User: The target is phage membrane-bound lytic murein transglycosylase E, from Vibrio.

Target sequence: MPPELVIAVITQESRFEAHAQSPKGAKGLMQLMDINSVGIDPFDVDSNVGRGTALLARLLNQYDDVRLALAAYNAGEGNVRKYGGIPPFKETQHYVSRVVAHYEQLK

Starting nanobody sequence: EVQLVESGGGLVQPGGSLRLSCAASGRTSSVILMGWYRQAPGKGRELVAGINAYGSTAGYADSVKGRFTISRDNAKNTLYLQMNSLRPEDTAVYYCAFFALNPDNPSNPTYLYWGQGTLVTVSS

Expert: Every structure and binding outcome here is a computed prediction, and none is measured.

User: Numbering sequentially along each chain, the first round is T110D in the binder's CDR3. Does this variant bind less or more avidly than the starting design?

Expert: Less avidly, by prediction, so T110 stays. The change replaces a small neutral side chain with a negatively charged one. Neither version has a reliable placement on the target, so contacts cannot explain the difference.

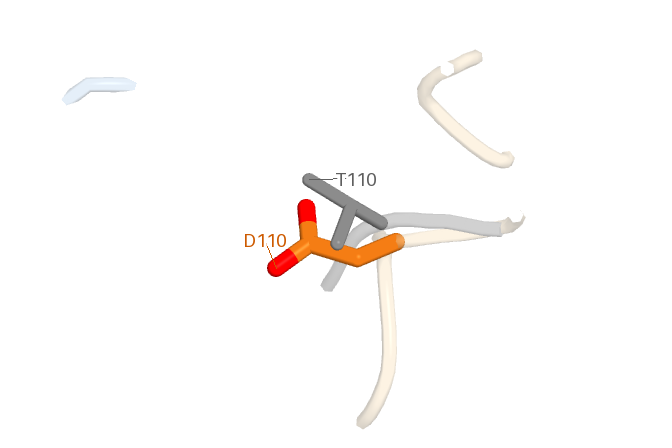
T110D is shown with the old binder laid onto the new pose, the old side chain gray and the new one orange; target residues would be blue, but none is near enough to draw. Dashes in these pictures mark polar contacts in a single prediction; the text counts only contacts that most of the models share.

User: Would ordering Y54W with G59E, both in CDR2, give me a better binder than I have now?

Expert: No, a worse predicted binder. The pair enlarges an aromatic ring and puts an acid in place of a flexible glycine. The binding position is uncertain before and after, and neither change can be blamed individually.

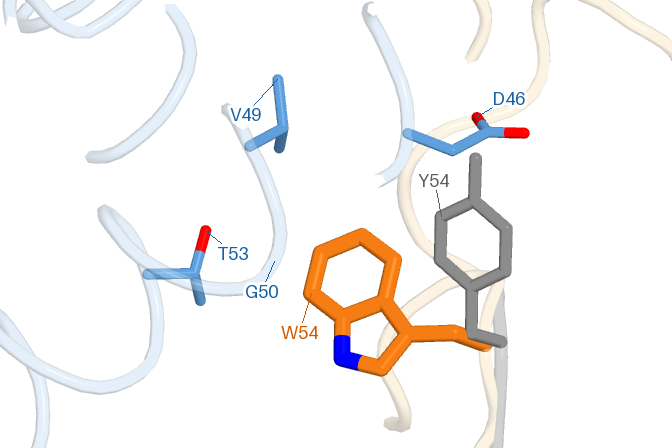
Y54W is shown near target D46, V49, G50 and T53, with the old binder laid onto the new pose.

User: Should A58Y in CDR2 go into affinity maturation?

Expert: It is optional, since predicted binding seems about the same. Tyrosine offers much more surface than alanine, but the nanobody still finds no convincing site. The starting sequence remains the best design so far.

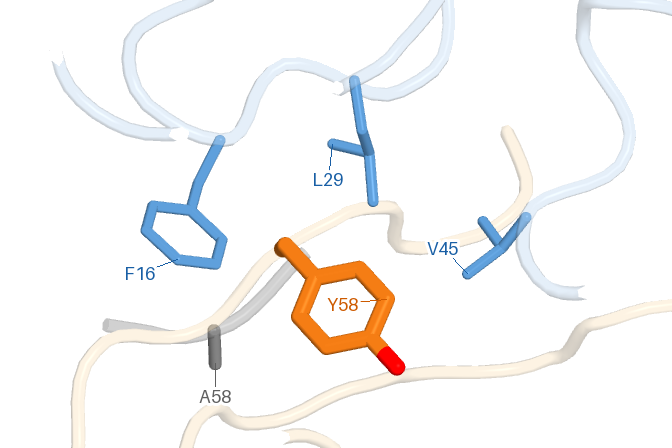
A58Y is shown near target F16, L29 and V45, with the old binder overlaid on the new pose.

User: Any binding penalty from T57K with A58N in CDR2?

Expert: Yes, a predicted penalty, so both are dropped. They add a long, positively charged side chain and a polar amide to the loop. With no trustworthy pose for either design, the cause is unclear.

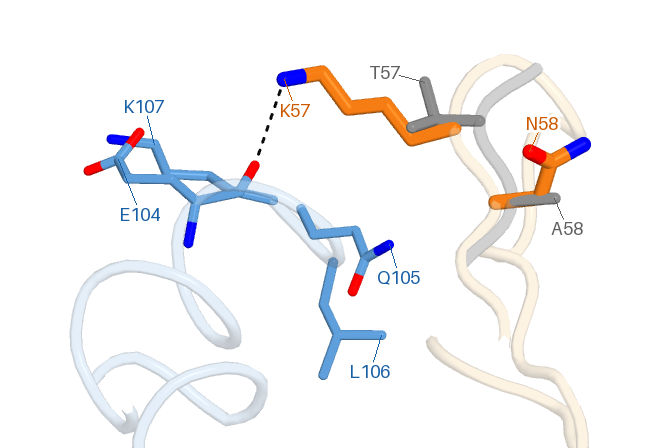
T57K and A58N are shown near target E104, Q105, L106 and K107, with the old binder laid onto the new pose.

User: Does a variant with S30D and M34V in CDR1 bind less or more avidly than the best design so far?

Expert: More avidly, by prediction, and both changes carry forward. The nanobody now has a well-defined position on the target. Yet its D30 only grazes target P3, and V34 makes no lasting contact. They may act indirectly, perhaps by shaping CDR1, but their contributions cannot be separated.

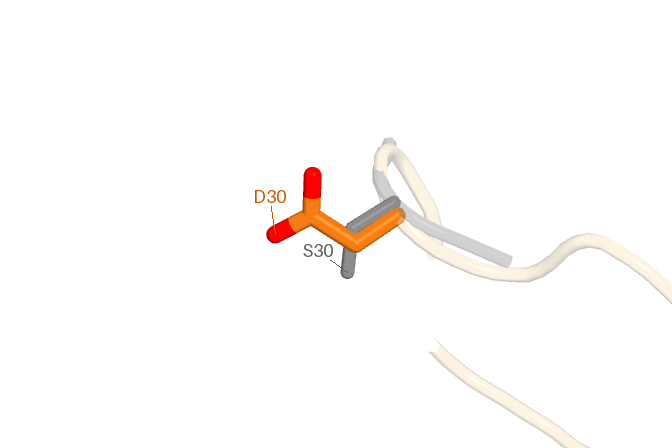
S30D is shown, with no target residue near enough to draw.

User: Would ordering L101I in CDR3 give me a better binder?

Expert: No, it is expected to be worse. Binder L101 rests against target M1 and P3, and with isoleucine the pose becomes uncertain. The two side chains are equal in size and both hydrophobic, but isoleucine branches closer to the backbone, which suggests that shape matters here.

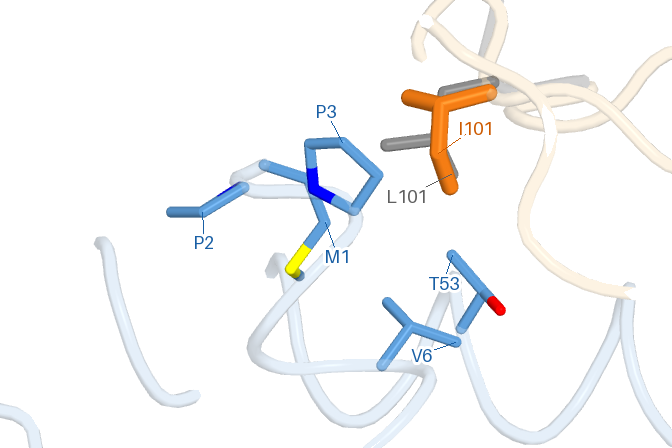
L101I is shown with target M1, P2, P3, V6 and T53.

User: Should L101Y and P109M, both in CDR3, go into affinity maturation?

Expert: No, together they seem to undermine predicted binding. Beforehand, binder L101 meets target M1 and P3, while P109 lies against T53 and A54 on a target helix. Afterward there is no dependable pose. The tyrosine may fit poorly, or losing proline may loosen the loop.

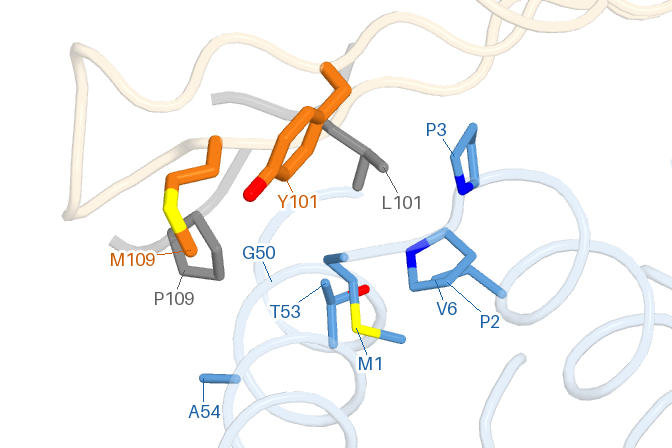
L101Y and P109M are shown with target M1, P2, P3, V6, G50, T53 and A54.

User: Any binding penalty from I32L in CDR1 with T57S in CDR2?

Expert: Yes, the prediction shows a penalty. Binder I32 covers a hydrophobic helical patch of target P3, V6 and I7, and T57 leans on target F16. The variant cannot be placed reliably. Both changes remove a branch next to the backbone, and either could disturb the fit.

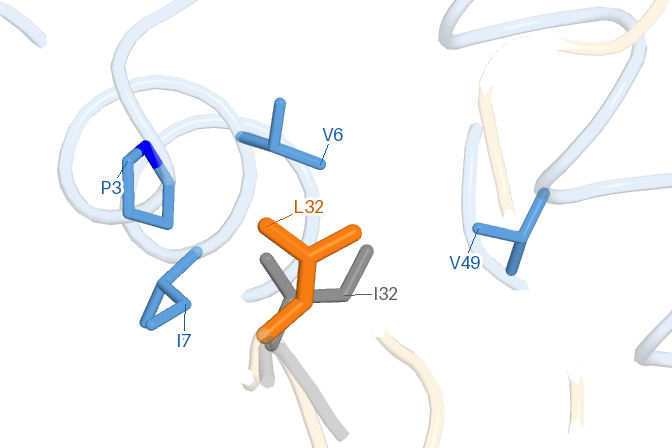
I32L is shown with target P3, V6, I7 and V49.

User: Does the CDR3 variant L101M bind less or more avidly than the best design so far?

Expert: Less avidly, as modelled, so L101 stays. Its contacts with target M1 and P3 again give way to an uncertain pose. Since flexible methionine and isoleucine each fall short, as does the pair containing tyrosine, this spot appears to need leucine's shape as well as its hydrophobicity.

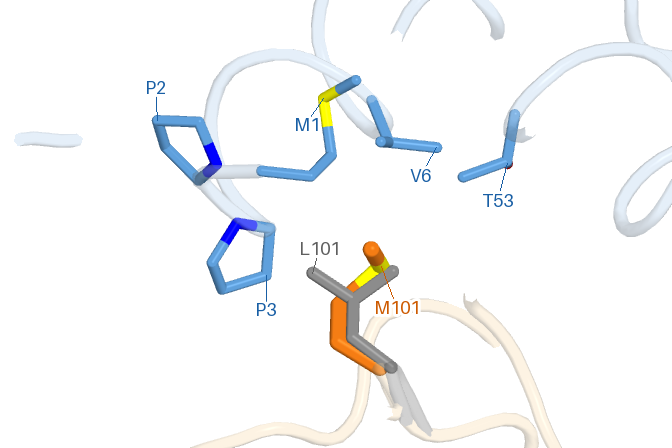
L101M is shown with target M1, P2, P3, V6 and T53.

User: Would ordering V31F in CDR1 with Y54F in CDR2 give me a better binder?

Expert: No, a worse one by prediction. Binder V31 only brushes target P3, while Y54 lies against target E4, I7 and L106 and hydrogen bonds to E4. The variant has no clear binding position. It adds bulk at 31 and removes the hydroxyl at 54 together, so this does not show that the hydrogen bond is needed.

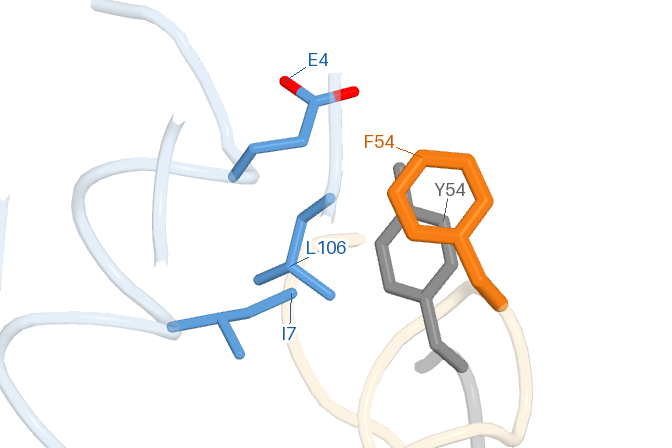
Y54F is shown with target E4, I7 and L106.

User: Should A53P in CDR2 go into affinity maturation?

Expert: Yes, it seems to boost predicted binding greatly, and it carries forward. Alanine hardly reaches target I7, whereas the proline ring sits against it. Elsewhere, binder L33 gains contact with target L29, and binder T110 with target V49. Proline plausibly helps by adding nonpolar surface while restricting the loop's backbone.

The gain comes even though binder Y54 loses its hydrogen bond to target E4 and binder L112 eases away from target D46. That hydrogen bond therefore looks dispensable in this design.

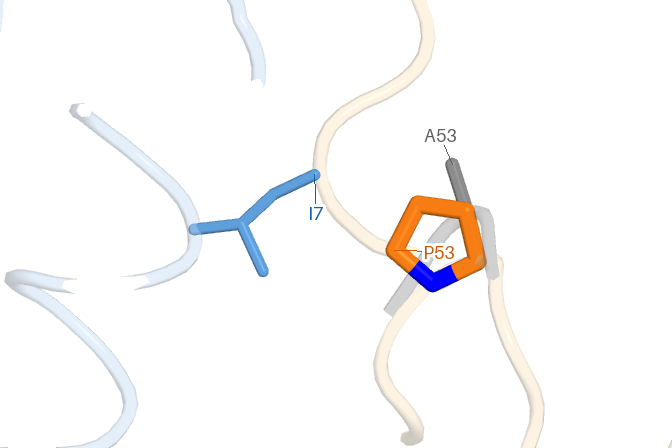
A53P is shown with target I7.

User: Any binding penalty from L33M in CDR1 with L112T in CDR3?

Expert: None, it is a predicted bonus, and both are kept. Binder M33 retains leucine's contacts with target F16 and L29 and also reaches V45. Where L112 only skimmed target D46, T112 hydrogen bonds to it. Binder I32 also picks up target V49, while binder L47 loses target V45.

Both changes make chemical sense: a longer, flexible side chain can span a hydrophobic patch, and a hydroxyl suits a carboxylate better than a hydrocarbon does. Either or both could supply the gain.

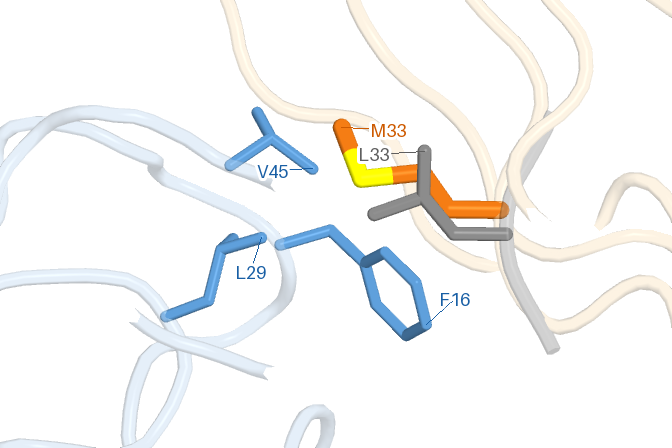
L33M is shown with target F16, L29 and V45.

User: With Y54G and A58N in CDR2, does the nanobody bind less or more avidly than the best design so far?

Expert: Far less avidly, by prediction. Binder Y54 lies across target I7 and L106, and glycine keeps hold of neither. Position 58 stays marginal, with alanine grazing target R15, F16 and E17 and asparagine just R15 and F16. Binder M33 also loses target V45, and framework Y60 loses its backbone hydrogen bond to target E17. Removing the ring is a plausible cause, though A58N may contribute.

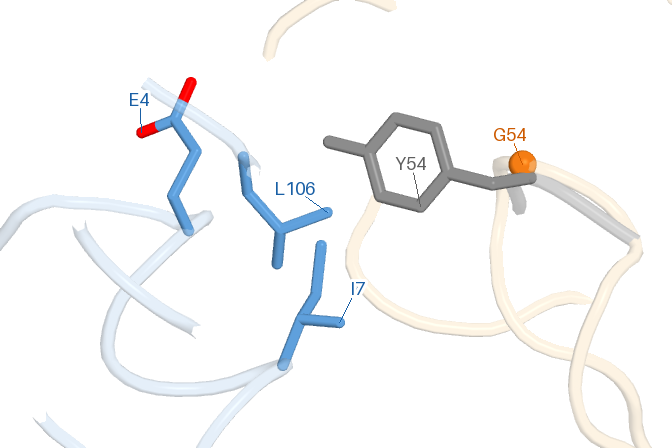
Y54G is shown with target E4, I7 and L106.

User: Would ordering G50S in the binder's CDR2 with T110V in CDR3 give me a better binder?

Expert: No, a far worse predicted binder. Valine keeps T110's contact with target V49 but lacks the hydroxyl that bonds to target D46. Binder G50 has no stable contact, while serine lightly meets target A18 and H19.

The whole pose shifts. Binder I32 leaves target P3, V6 and I7 for F16, and binder Y37 meets target D44 and hydrogen bonds to it. The missing hydroxyl, the added bulk at 50 or both may be responsible, and the new contacts apparently do not compensate.

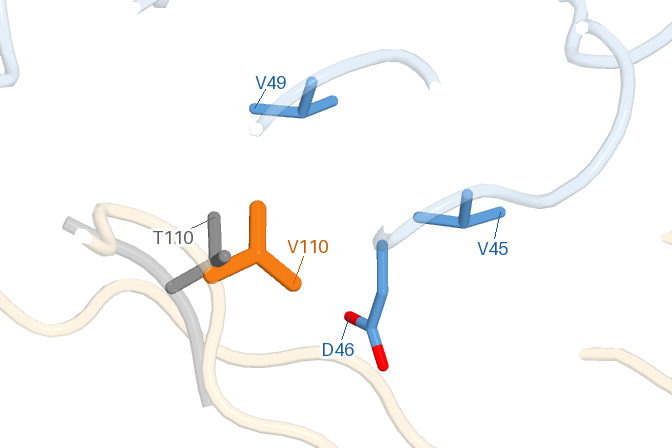
T110V is shown with target V45, D46 and V49, with the old binder laid onto the new pose.

User: Should I32V in CDR1 and S56T in CDR2 go into affinity maturation?

Expert: Yes, they seem to improve predicted binding, and both carry forward. Binder V32 still covers target P3, V6 and I7 but no longer reaches V49. Position 56 makes no steady contact either way, and binder P109 loses target T53. The contacts do not explain the gain. Valine does preserve the branch near the backbone that leucine lacks, but neither change at 32 appears alone.

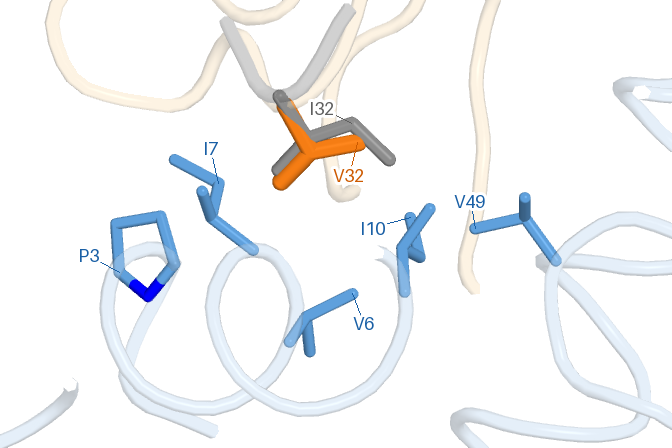
I32V is shown with target P3, V6, I7, I10 and V49.

User: Any binding penalty from P53N in CDR2?

Expert: Yes, a large predicted penalty, so P53 stays. Proline presses against target I7, whereas asparagine scarcely reaches it, much like the original alanine. Both comparisons isolate this position, supporting the idea that proline's nonpolar ring, its rigidity or both matter here.

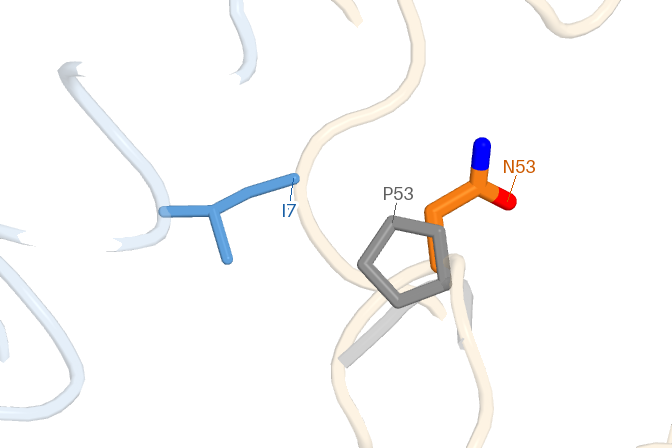
P53N is shown with target I7.

User: Does a variant with Y54P and T57V in CDR2 bind less or more avidly than the best design so far?

Expert: Far less avidly, as computed. The nanobody shifts, so its position 54 moves from target I7 and L106 to D46 and G50, and position 57 from target R15 and F16 to M1 and A54. Binder Y60 loses its backbone hydrogen bond to target E17, and P109 leaves target G50. A second consecutive proline may distort CDR2 while removing the aromatic ring, but T57V could share the blame.

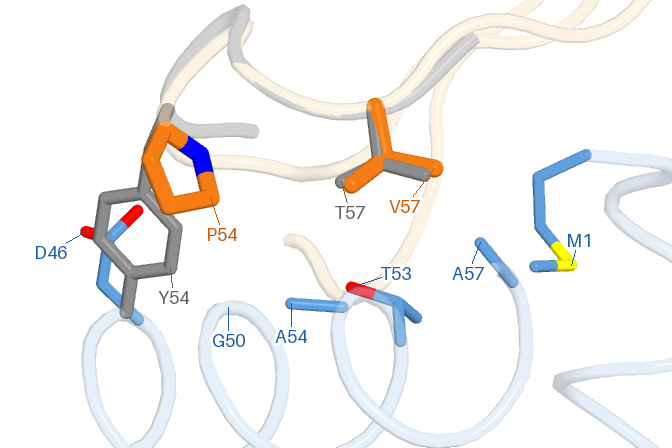
T57V and Y54P are shown with target M1, D46, G50, T53, A54 and A57, with the old binder overlaid on the new pose.

User: Would ordering P109V in CDR3 give me a better binder?

Expert: No, a roughly equivalent one by prediction, so P109 stays. Valine gives up proline's contact with target G50, while neighboring binder N108 comes to rest on target T53. That exchange may explain why so little changes.

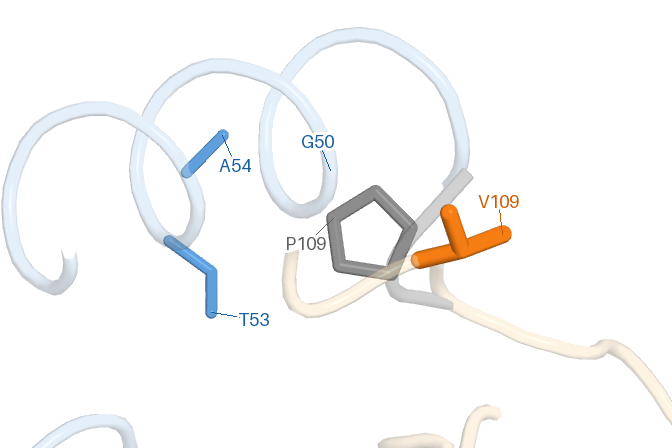
P109V is shown with target G50, T53 and A54.

User: Which design is best overall?

Expert: The one carrying S30D, I32V, L33M, M34V, A53P, S56T and L112T. It is predicted to bind far better than the start, with a confidently modelled interface.

Its sequence is: EVQLVESGGGLVQPGGSLRLSCAASGRTSDVVMVGWYRQAPGKGRELVAGINPYGTTAGYADSVKGRFTISRDNAKNTLYLQMNSLRPEDTAVYYCAFFALNPDNPSNPTYTYWGQGTLVTVSS

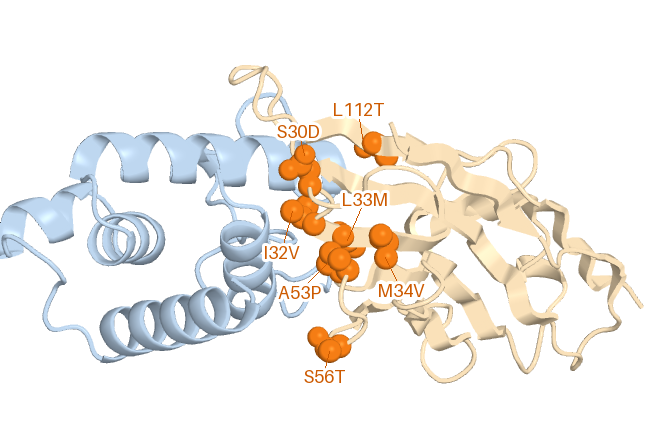
The whole final complex is shown with the target pale blue, the binder pale orange and the side chains that differ from the start as orange spheres.

User: What does this target want from a binder?

Expert: The predictions favor closely fitted nonpolar side chains around the target's N-terminus. Binder V32 covers target P3, V6 and I7, and L101 meets target M1, P3, V6 and T53. A rigid proline at binder 53, against target I7, has the clearest support, with the aromatic Y54 beside it spanning target I7 and L106.

A neighboring patch also takes hydrophobic groups, with binder M33 across target F16, L29 and V45, and F99 on target V45. Binder N52 and T57 rest on target F16, with T57 also reaching R15, and binder Y60 makes a backbone hydrogen bond to target E17. No round tests N52, Y60 or F99. At target D46, the predictions favor small hydroxyl side chains: binder T110 and T112 both hydrogen bond to it, and T110 also lies against target V49 and G50. Binder P109 meets target G50 too, but tolerates valine.

The predictions argue against replacing P53 or swapping L101 even for similar hydrophobic residues. More tentatively, because the evidence comes from paired changes, they disfavor removing the ring at 54, losing the hydroxyl at 110 and replacing T57.